A nanobody against adenylosuccinate synthetase

The nanobody covered a surface of adenylosuccinate synthetase from a Myxococcales bacterium where an acidic loop and neighbouring strands meet helices bearing exposed leucines. All structures and changes in binding described here were computed, not measured.

Target sequence: MGWLDIPVLKYTNLINGFDTLALCKIDKLDNLPEIKVCVAYELDGEVIDYFPNTEELERVKPVYETLPGWMCSTKEIRRLEDLPENAKKYIKTIEELVGTTVGYVGVGPDREELAV

Starting nanobody: QVQLVESGGGLVRTGGSLRLSCAASGSTLSHKLIKWYRQAPGLQREWIATILPLGTTKYASSVEGRFTGSRENEETVYLYLNNLEPEDTAVYYCEVYDYPRGESYWGQGTQVTVSS

A model of the two together, with the target as the first chain:
Amino acid sequence: MGWLDIPVLKYTNLINGFDTLALCKIDKLDNLPEIKVCVAYELDGEVIDYFPNTEELERVKPVYETLPGWMCSTKEIRRLEDLPENAKKYIKTIEELVGTTVGYVGVGPDREELAV
Amino acid sequence: QVQLVESGGGLVRTGGSLRLSCAASGSTLSHKLIKWYRQAPGLQREWIATILPLGTTKYASSVEGRFTGSRENEETVYLYLNNLEPEDTAVYYCEVYDYPRGESYWGQGTQVTVSS
Repeated sequence: MGWLDIPVLKYTNLINGFDTLALCKIDKLDNLPEIKVCVAYELDGEVIDYFPNTEELERVKPVYETLPGWMCSTKEIRRLEDLPENAKKYIKTIEELVGTTVGYVGVGPDREELAV
Repeated sequence: QVQLVESGGGLVRTGGSLRLSCAASGSTLSHKLIKWYRQAPGLQREWIATILPLGTTKYASSVEGRFTGSRENEETVYLYLNNLEPEDTAVYYCEVYDYPRGESYWGQGTQVTVSS
């Protein structure tokens, strides 16, 4: 399971200047009691504040924090306001960590399976 | 610009407790990595704790189990110092990394003195 990586999102957003984020496939989280989020990296025993270069990135270890899961299906949901409370909190936390609004989330494998 | 002020230090007997504060003005501490360091006279600055963006705290082995980091609000974090020993005598500093400026900011420190 690949967890959302905040350092990468912040870095990518900084260099590209995106106005809004898209989160993919949050339905893969539907049955998890806890959701991990990579909030930082550890390099050589130290939590680092900066984004690592390519060589350092191969050596870092992710540092996780957790959020409560929602334990219900999101697959039928098509509006962001209709998401479970903990899913909305997850999205809001991501917005706060990255500093950018989430405009839509994927709730299934198809690109048409979006909540907006 | 970010300005940090540490406070809460003082004189305390062995076995005592203190609560240190790190308060920001001119910016928010929300979702930032906050690191605590200490420096005793004649010694190098020692890392003691890192408060992660969602509030989990990692500790150096020298203080683990005795110190607890927490976030109070968007402008203030705490470091609870319990079961203090004379070896904990030092000036305590907080540091915040100001993304995206790529700069670290430090306060002036707060003195903790532990008597026998």

Numbering runs sequentially along each chain, without an antibody scheme. Every mutation was made in the nanobody and compared with the baseline, the best design up to that point.

Trial 1. With leucine 33 to glutamate and leucine 52 to phenylalanine, predicted affinity fell far below the baseline. Leu33 in CDR1 had rested on target Val47 and Asp49, and Leu52 in CDR2 on target Val39, Val63 and Glu65. The variant could not be placed reliably, so repulsion from Asp49 and crowding by the ring were only possibilities.

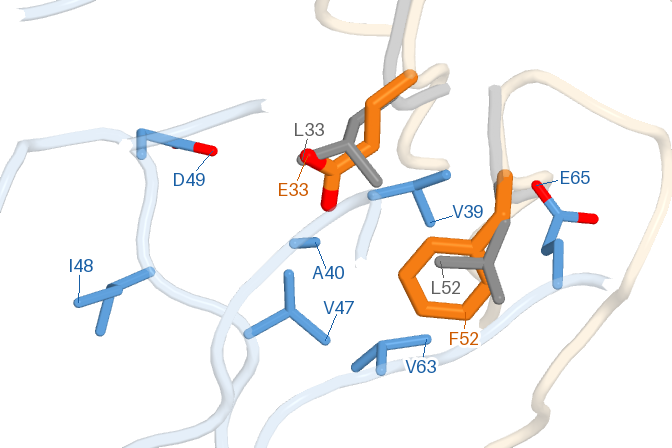
Leucine 33 to glutamate and leucine 52 to phenylalanine, with old side chains gray, new ones orange, and target residues, including Val39, Val47, Asp49 and Val63, blue. Throughout, dashed lines are the polar contacts of just the one model drawn; some don't hold up in repeat predictions, and the text doesn't count them.

Trial 2. Leucine 52 to isoleucine with tyrosine 99 to glutamate produced much weaker predicted binding. Ile52 only grazed the patch leucine had covered, and neighbouring Pro53 and Leu54 lost contacts. In CDR3, Glu99 formed a salt bridge with target Lys10 but gave up tyrosine's contact with Leu14. The charge pair apparently could not offset the lost packing.

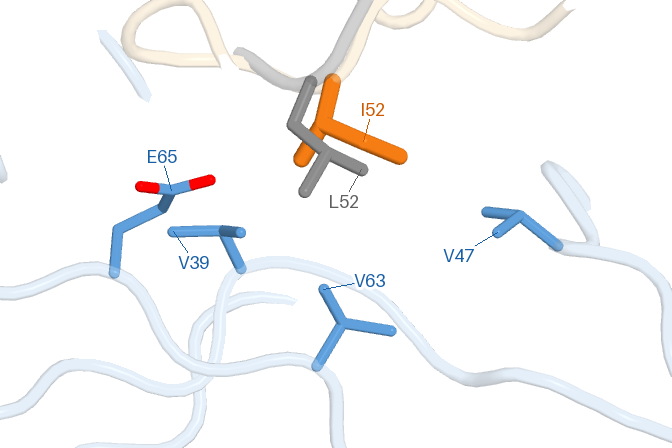
Leucine 52 to isoleucine, beside target Val39, Val47, Val63 and Glu65.

Trial 3. Applied together, isoleucine 34 to valine and lysine 58 to valine were predicted to benefit binding, and both entered the baseline. CDR1 position 34 had no steady target contact before or after, while Val58 in CDR2 lay against target Val47, as lysine had. Framework Trp47 gained contact with target Glu46. Neither mutation could be credited alone.

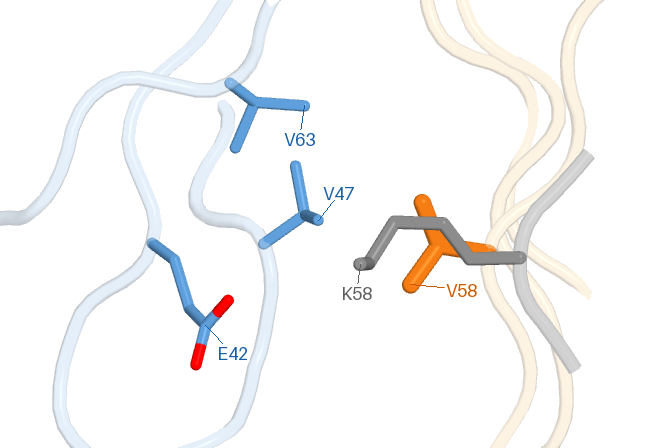
Lysine 58 to valine, beside target Glu42, Val47 and Val63.

Trial 4. The variant with proline 53 to lysine and tyrosine 97 to phenylalanine bound more weakly in the model. Lys53 kept proline's contacts with target Val39 and Leu97 and added hydrogen bonds and a salt bridge to Asp49, but approached the like charge of Lys10. Phe97 in CDR3 held target Tyr50 but lost Asp49, and the nanobody's framework let go of target Glu46.

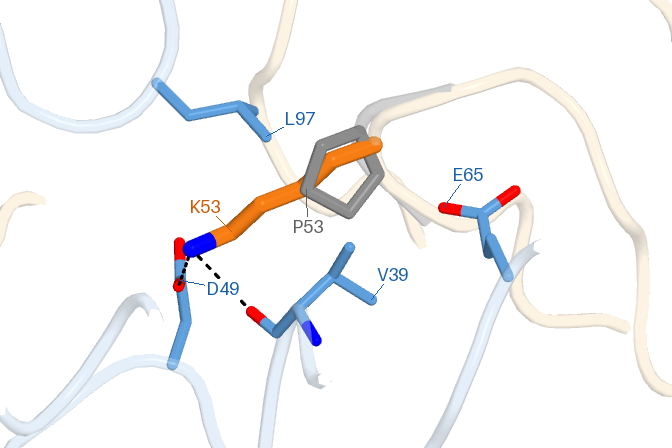
Proline 53 to lysine, beside target Val39, Asp49, Glu65 and Leu97.

Trial 5. When proline 53 to aspartate and tyrosine 97 to phenylalanine were introduced, the predicted verdict was severe impairment. Asp53 gained a backbone hydrogen bond to target Glu65, but lost Val39 and put its charge near that same glutamate. Phe97 now kept target Asp49 and lost Tyr50. The steeper drop than with lysine suggested that an acid suited position 53 especially poorly.

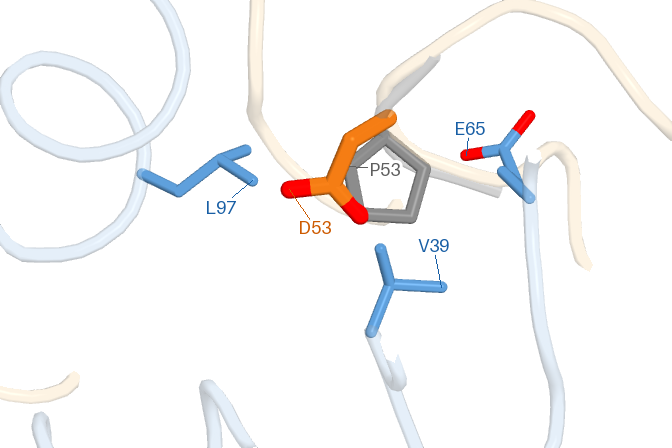
Proline 53 to aspartate, beside target Val39, Glu65 and Leu97.

Trial 6. For histidine 31 to phenylalanine, the computed change in binding was an increase, and the mutation was carried forward. This CDR1 residue gave up its hydrogen bond to target Glu96 while still lying against Glu96 and Leu97. A larger, nonpolar ring probably covered that helix face well enough to outweigh the bond.

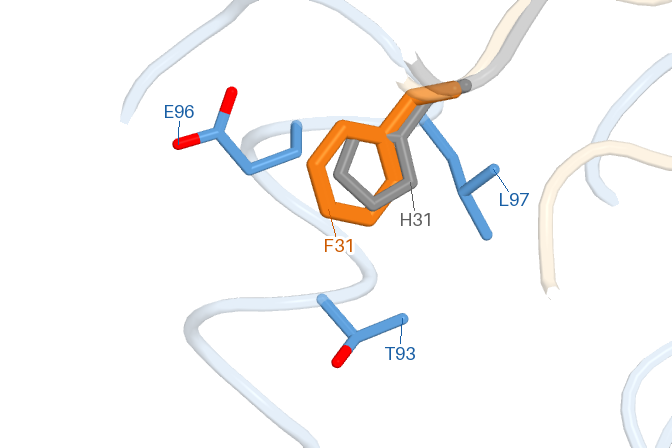
Histidine 31 to phenylalanine, beside target Thr93, Glu96 and Leu97.

Trial 7. Predicted affinity was greatly diminished by leucine 52 to arginine with glycine 55 to arginine. Leu52 had covered target Val39 and Val63, and the Gly55 backbone had bonded to target Glu65. No dependable binding arrangement emerged; the long, charged side chains may not have fitted where CDR2 approached so closely.

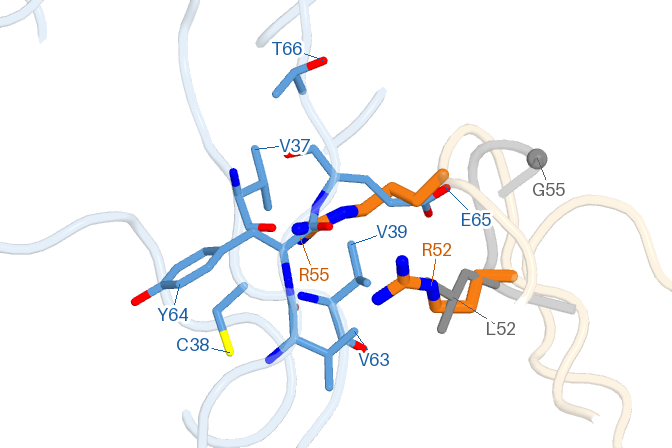
Leucine 52 to arginine and glycine 55 to arginine, laid onto the earlier design's pose beside target Val39, Val63 and Glu65.

Trial 8. What threonine 56 to isoleucine and tyrosine 99 to arginine produced was far weaker modelled binding. Ile56 kept the backbone bond to target Glu65 but lacked threonine's hydrogen-bonding hydroxyl. Arg99 bonded to the backbone of target Asp49, yet abandoned Tyr11 and Leu14 and set a positive charge beside Lys10. Either change could have been costly.

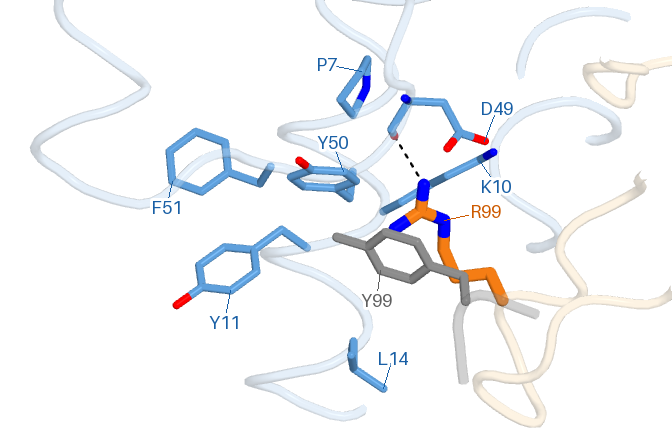
Tyrosine 99 to arginine, beside target Lys10, Tyr11, Leu14 and Asp49.

Trial 9. Valine 58 to lysine was predicted to be roughly neutral, and the baseline kept valine. The restored lysine touched target Val63 as well as Val47. This tolerance hinted that the gain in trial 3 owed more to Val34, although that mutation was never tested alone.

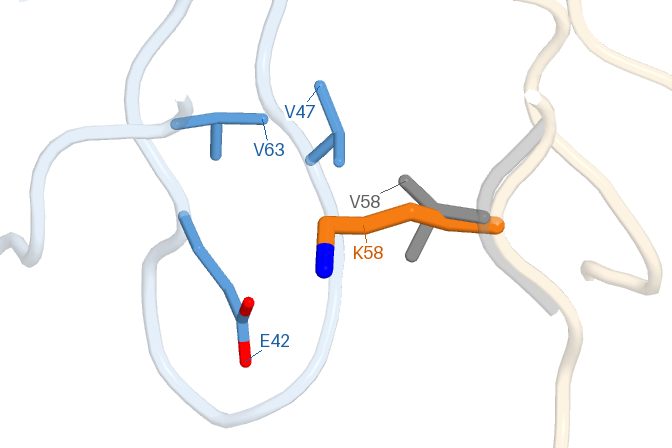
Valine 58 to lysine, beside target Glu42, Val47 and Val63.

Trial 10. All told, the variant with leucine 33 to isoleucine and leucine 54 to phenylalanine was expected to bind much more weakly. Leu33 had sat against target Ala40 and Asp49, whereas Ile33 merely brushed Val39 and Ala40. Phe54 retained leucine's contacts with target Glu65, Leu67 and Thr93, but CDR3 lost target Tyr11 and Tyr50. Altered side-chain shapes may have shifted the whole fit.

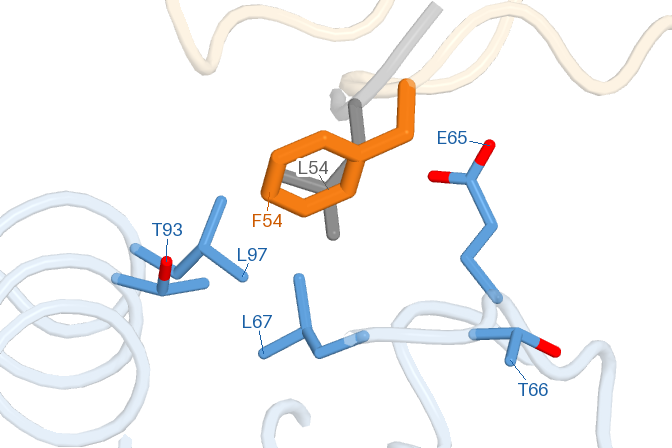
Leucine 54 to phenylalanine, beside target Glu65, Leu67, Thr93 and Leu97.

Trial 11. With lysine 35 to arginine, the prediction was impaired binding. In CDR1, Arg35 preserved lysine's salt bridge to target Glu46 and hydrogen bond to the Val47 backbone, and added a salt bridge to Asp49. The contacts did not explain the loss; perhaps the bulkier group was harder to bury.

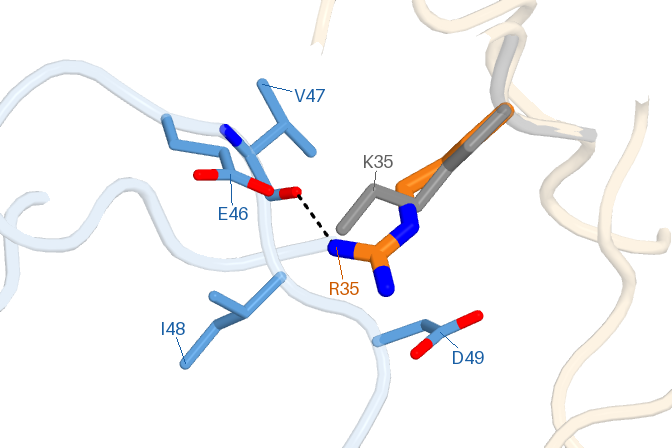
Lysine 35 to arginine, beside target Glu46, Val47 and Asp49.

Trial 12. Computed binding increased with proline 100 to alanine, which joined the baseline. Both residues only skimmed target Leu14, although the nanobody's Lys35 now settled against target Asp49. The benefit was probably indirect, with CDR3 freed from proline's backbone constraint.

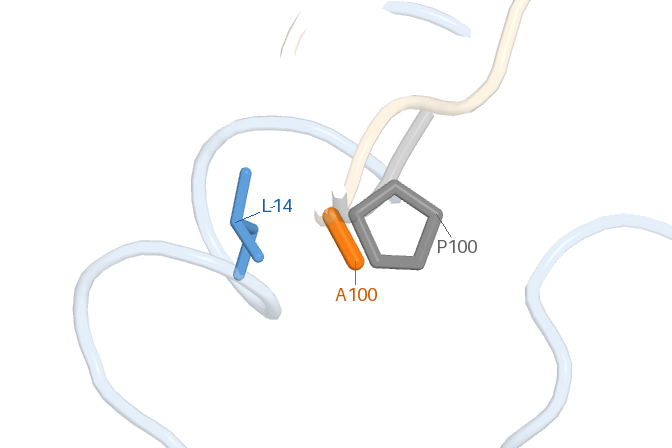
Proline 100 to alanine, beside target Leu14.

Trial 13. Phenylalanine 31 to valine left predicted affinity below the baseline. Valine still reached target Glu96 and Leu97, but presumably covered less of them. Nonpolar character alone seemed insufficient at this position.

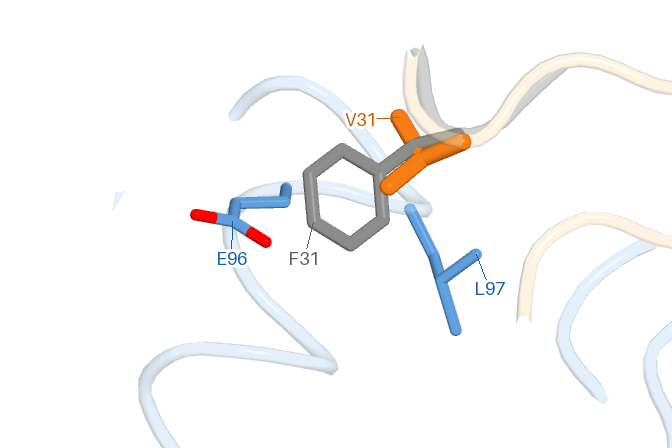
Phenylalanine 31 to valine, beside target Glu96 and Leu97.

Trial 14. Phenylalanine 31 to methionine with tyrosine 97 to aspartate yielded much weaker predicted binding. Met31 kept the ring's partners. Asp97 lost tyrosine's packing against target Asp49 and Tyr50 and brought like charge to Asp49, while the nanobody's Lys35 lost its salt bridge to target Glu46. The new acid was the likelier cause, though it was not isolated.

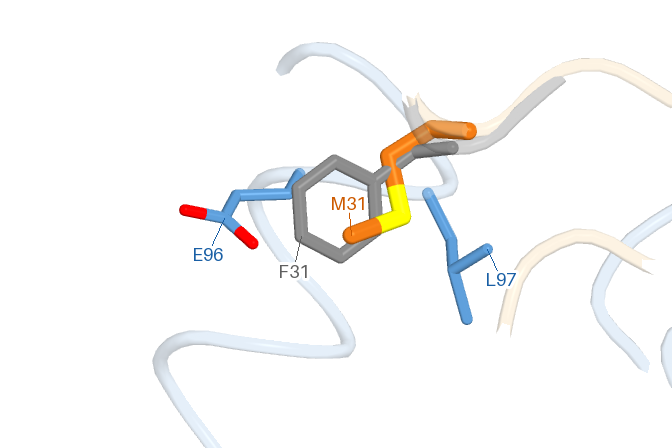
Phenylalanine 31 to methionine, beside target Glu96 and Leu97.

Trial 15. In this nanobody, proline 53 to aspartate with tyrosine 99 to histidine was predicted to be highly detrimental. Asp53 formed a salt bridge with target Lys10, but again lost Val39 and sat near Glu65. His99 kept Lys10 and bonded to the target's Asp49 backbone, while losing Tyr11 and Phe51. Polar gains apparently failed to replace nonpolar contact.

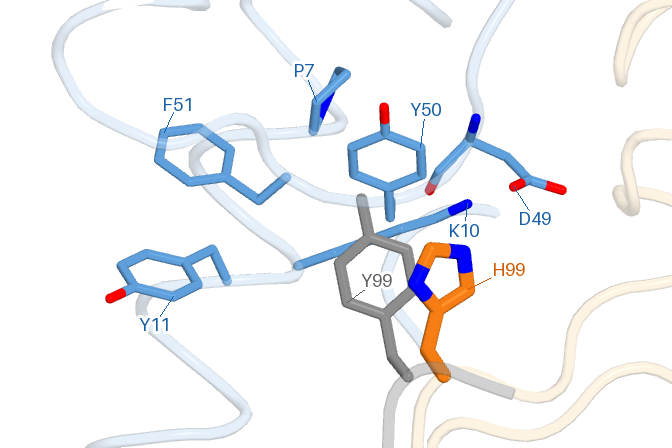
Tyrosine 99 to histidine, beside target Lys10, Tyr11, Asp49 and Phe51.

Trial 16. The variant with proline 53 to valine and glutamate 95 to proline bound far more weakly in the model. Val53 retained target Val39 and Leu97 and added a backbone bond to Glu65. Pro95 removed a like charge near target Asp49, but the nanobody's Tyr99 lost target Phe51. The contacts explained little; proline may have distorted the base of CDR3.

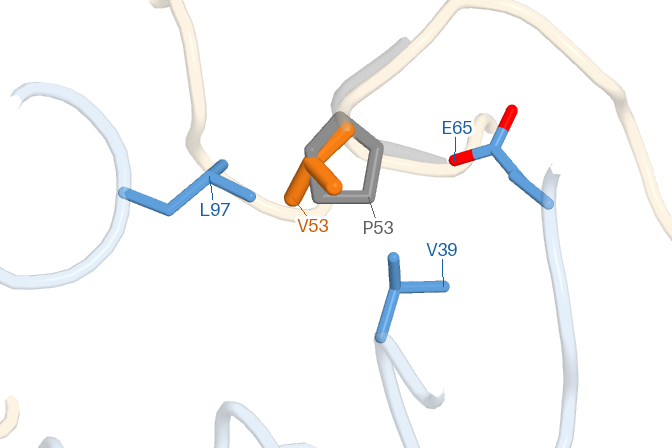
Proline 53 to valine, beside target Val39, Glu65 and Leu97.

Trial 17. For leucine 54 to aspartate, the predicted verdict was a large impairment. Asp54 lost target Leu67 and Thr93 and placed its charge beside Glu65. Its own backbone bond to Glu65 survived, but those from Gly55 and Thr56 disappeared, suggesting that leucine had anchored this stretch of CDR2.

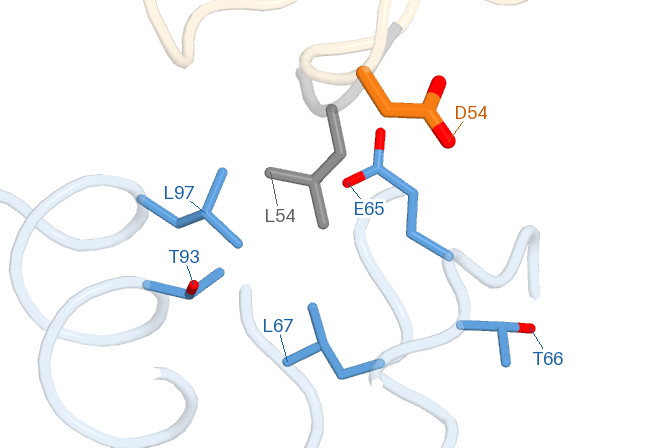
Leucine 54 to aspartate, beside target Glu65, Leu67 and Thr93.

The best design came from trial 12, combining histidine 31 to phenylalanine, isoleucine 34 to valine, lysine 58 to valine and proline 100 to alanine. It was predicted to bind far better than the starting nanobody, with a confidently modelled interface.

Final nanobody: QVQLVESGGGLVRTGGSLRLSCAASGSTLSFKLVKWYRQAPGLQREWIATILPLGTTVYASSVEGRFTGSRENEETVYLYLNNLEPEDTAVYYCEVYDYARGESYWGQGTQVTVSS

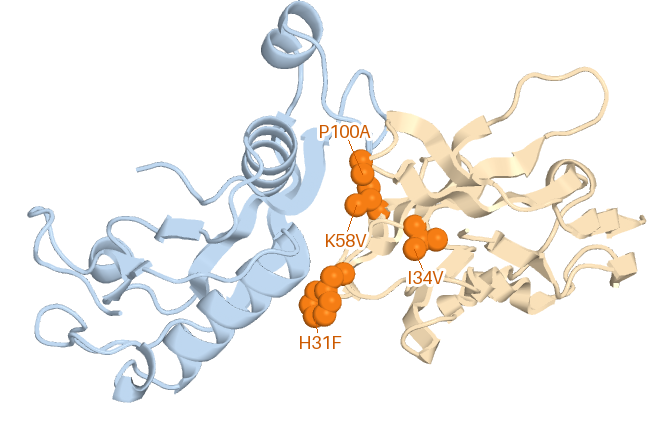
The final complex, with the target pale blue, the nanobody pale orange and side chains that differ from the start as orange spheres.

The predictions favored a nonpolar CDR2, with Leu52, Pro53 and Leu54 covering target Val39, Val63, Leu67 and Leu97, and positions 54 to 56 hydrogen-bonding to target Glu65. They preferred phenylalanine at 31 against the target's Glu96 and Leu97, lysine over arginine at 35 against the acidic loop, and alanine over proline at 100. Position 58 accepted valine or lysine. Leu33 beside target Asp49, Tyr97 on target Tyr50, and Tyr99 on target Lys10, Tyr11 and Phe51 also seemed worth keeping, though these, like Leu52 and Pro53, were only changed in pairs. The predictions argued against acids near target Asp49 or Glu65 beyond the existing Glu95, and against trading close packing for extra salt bridges.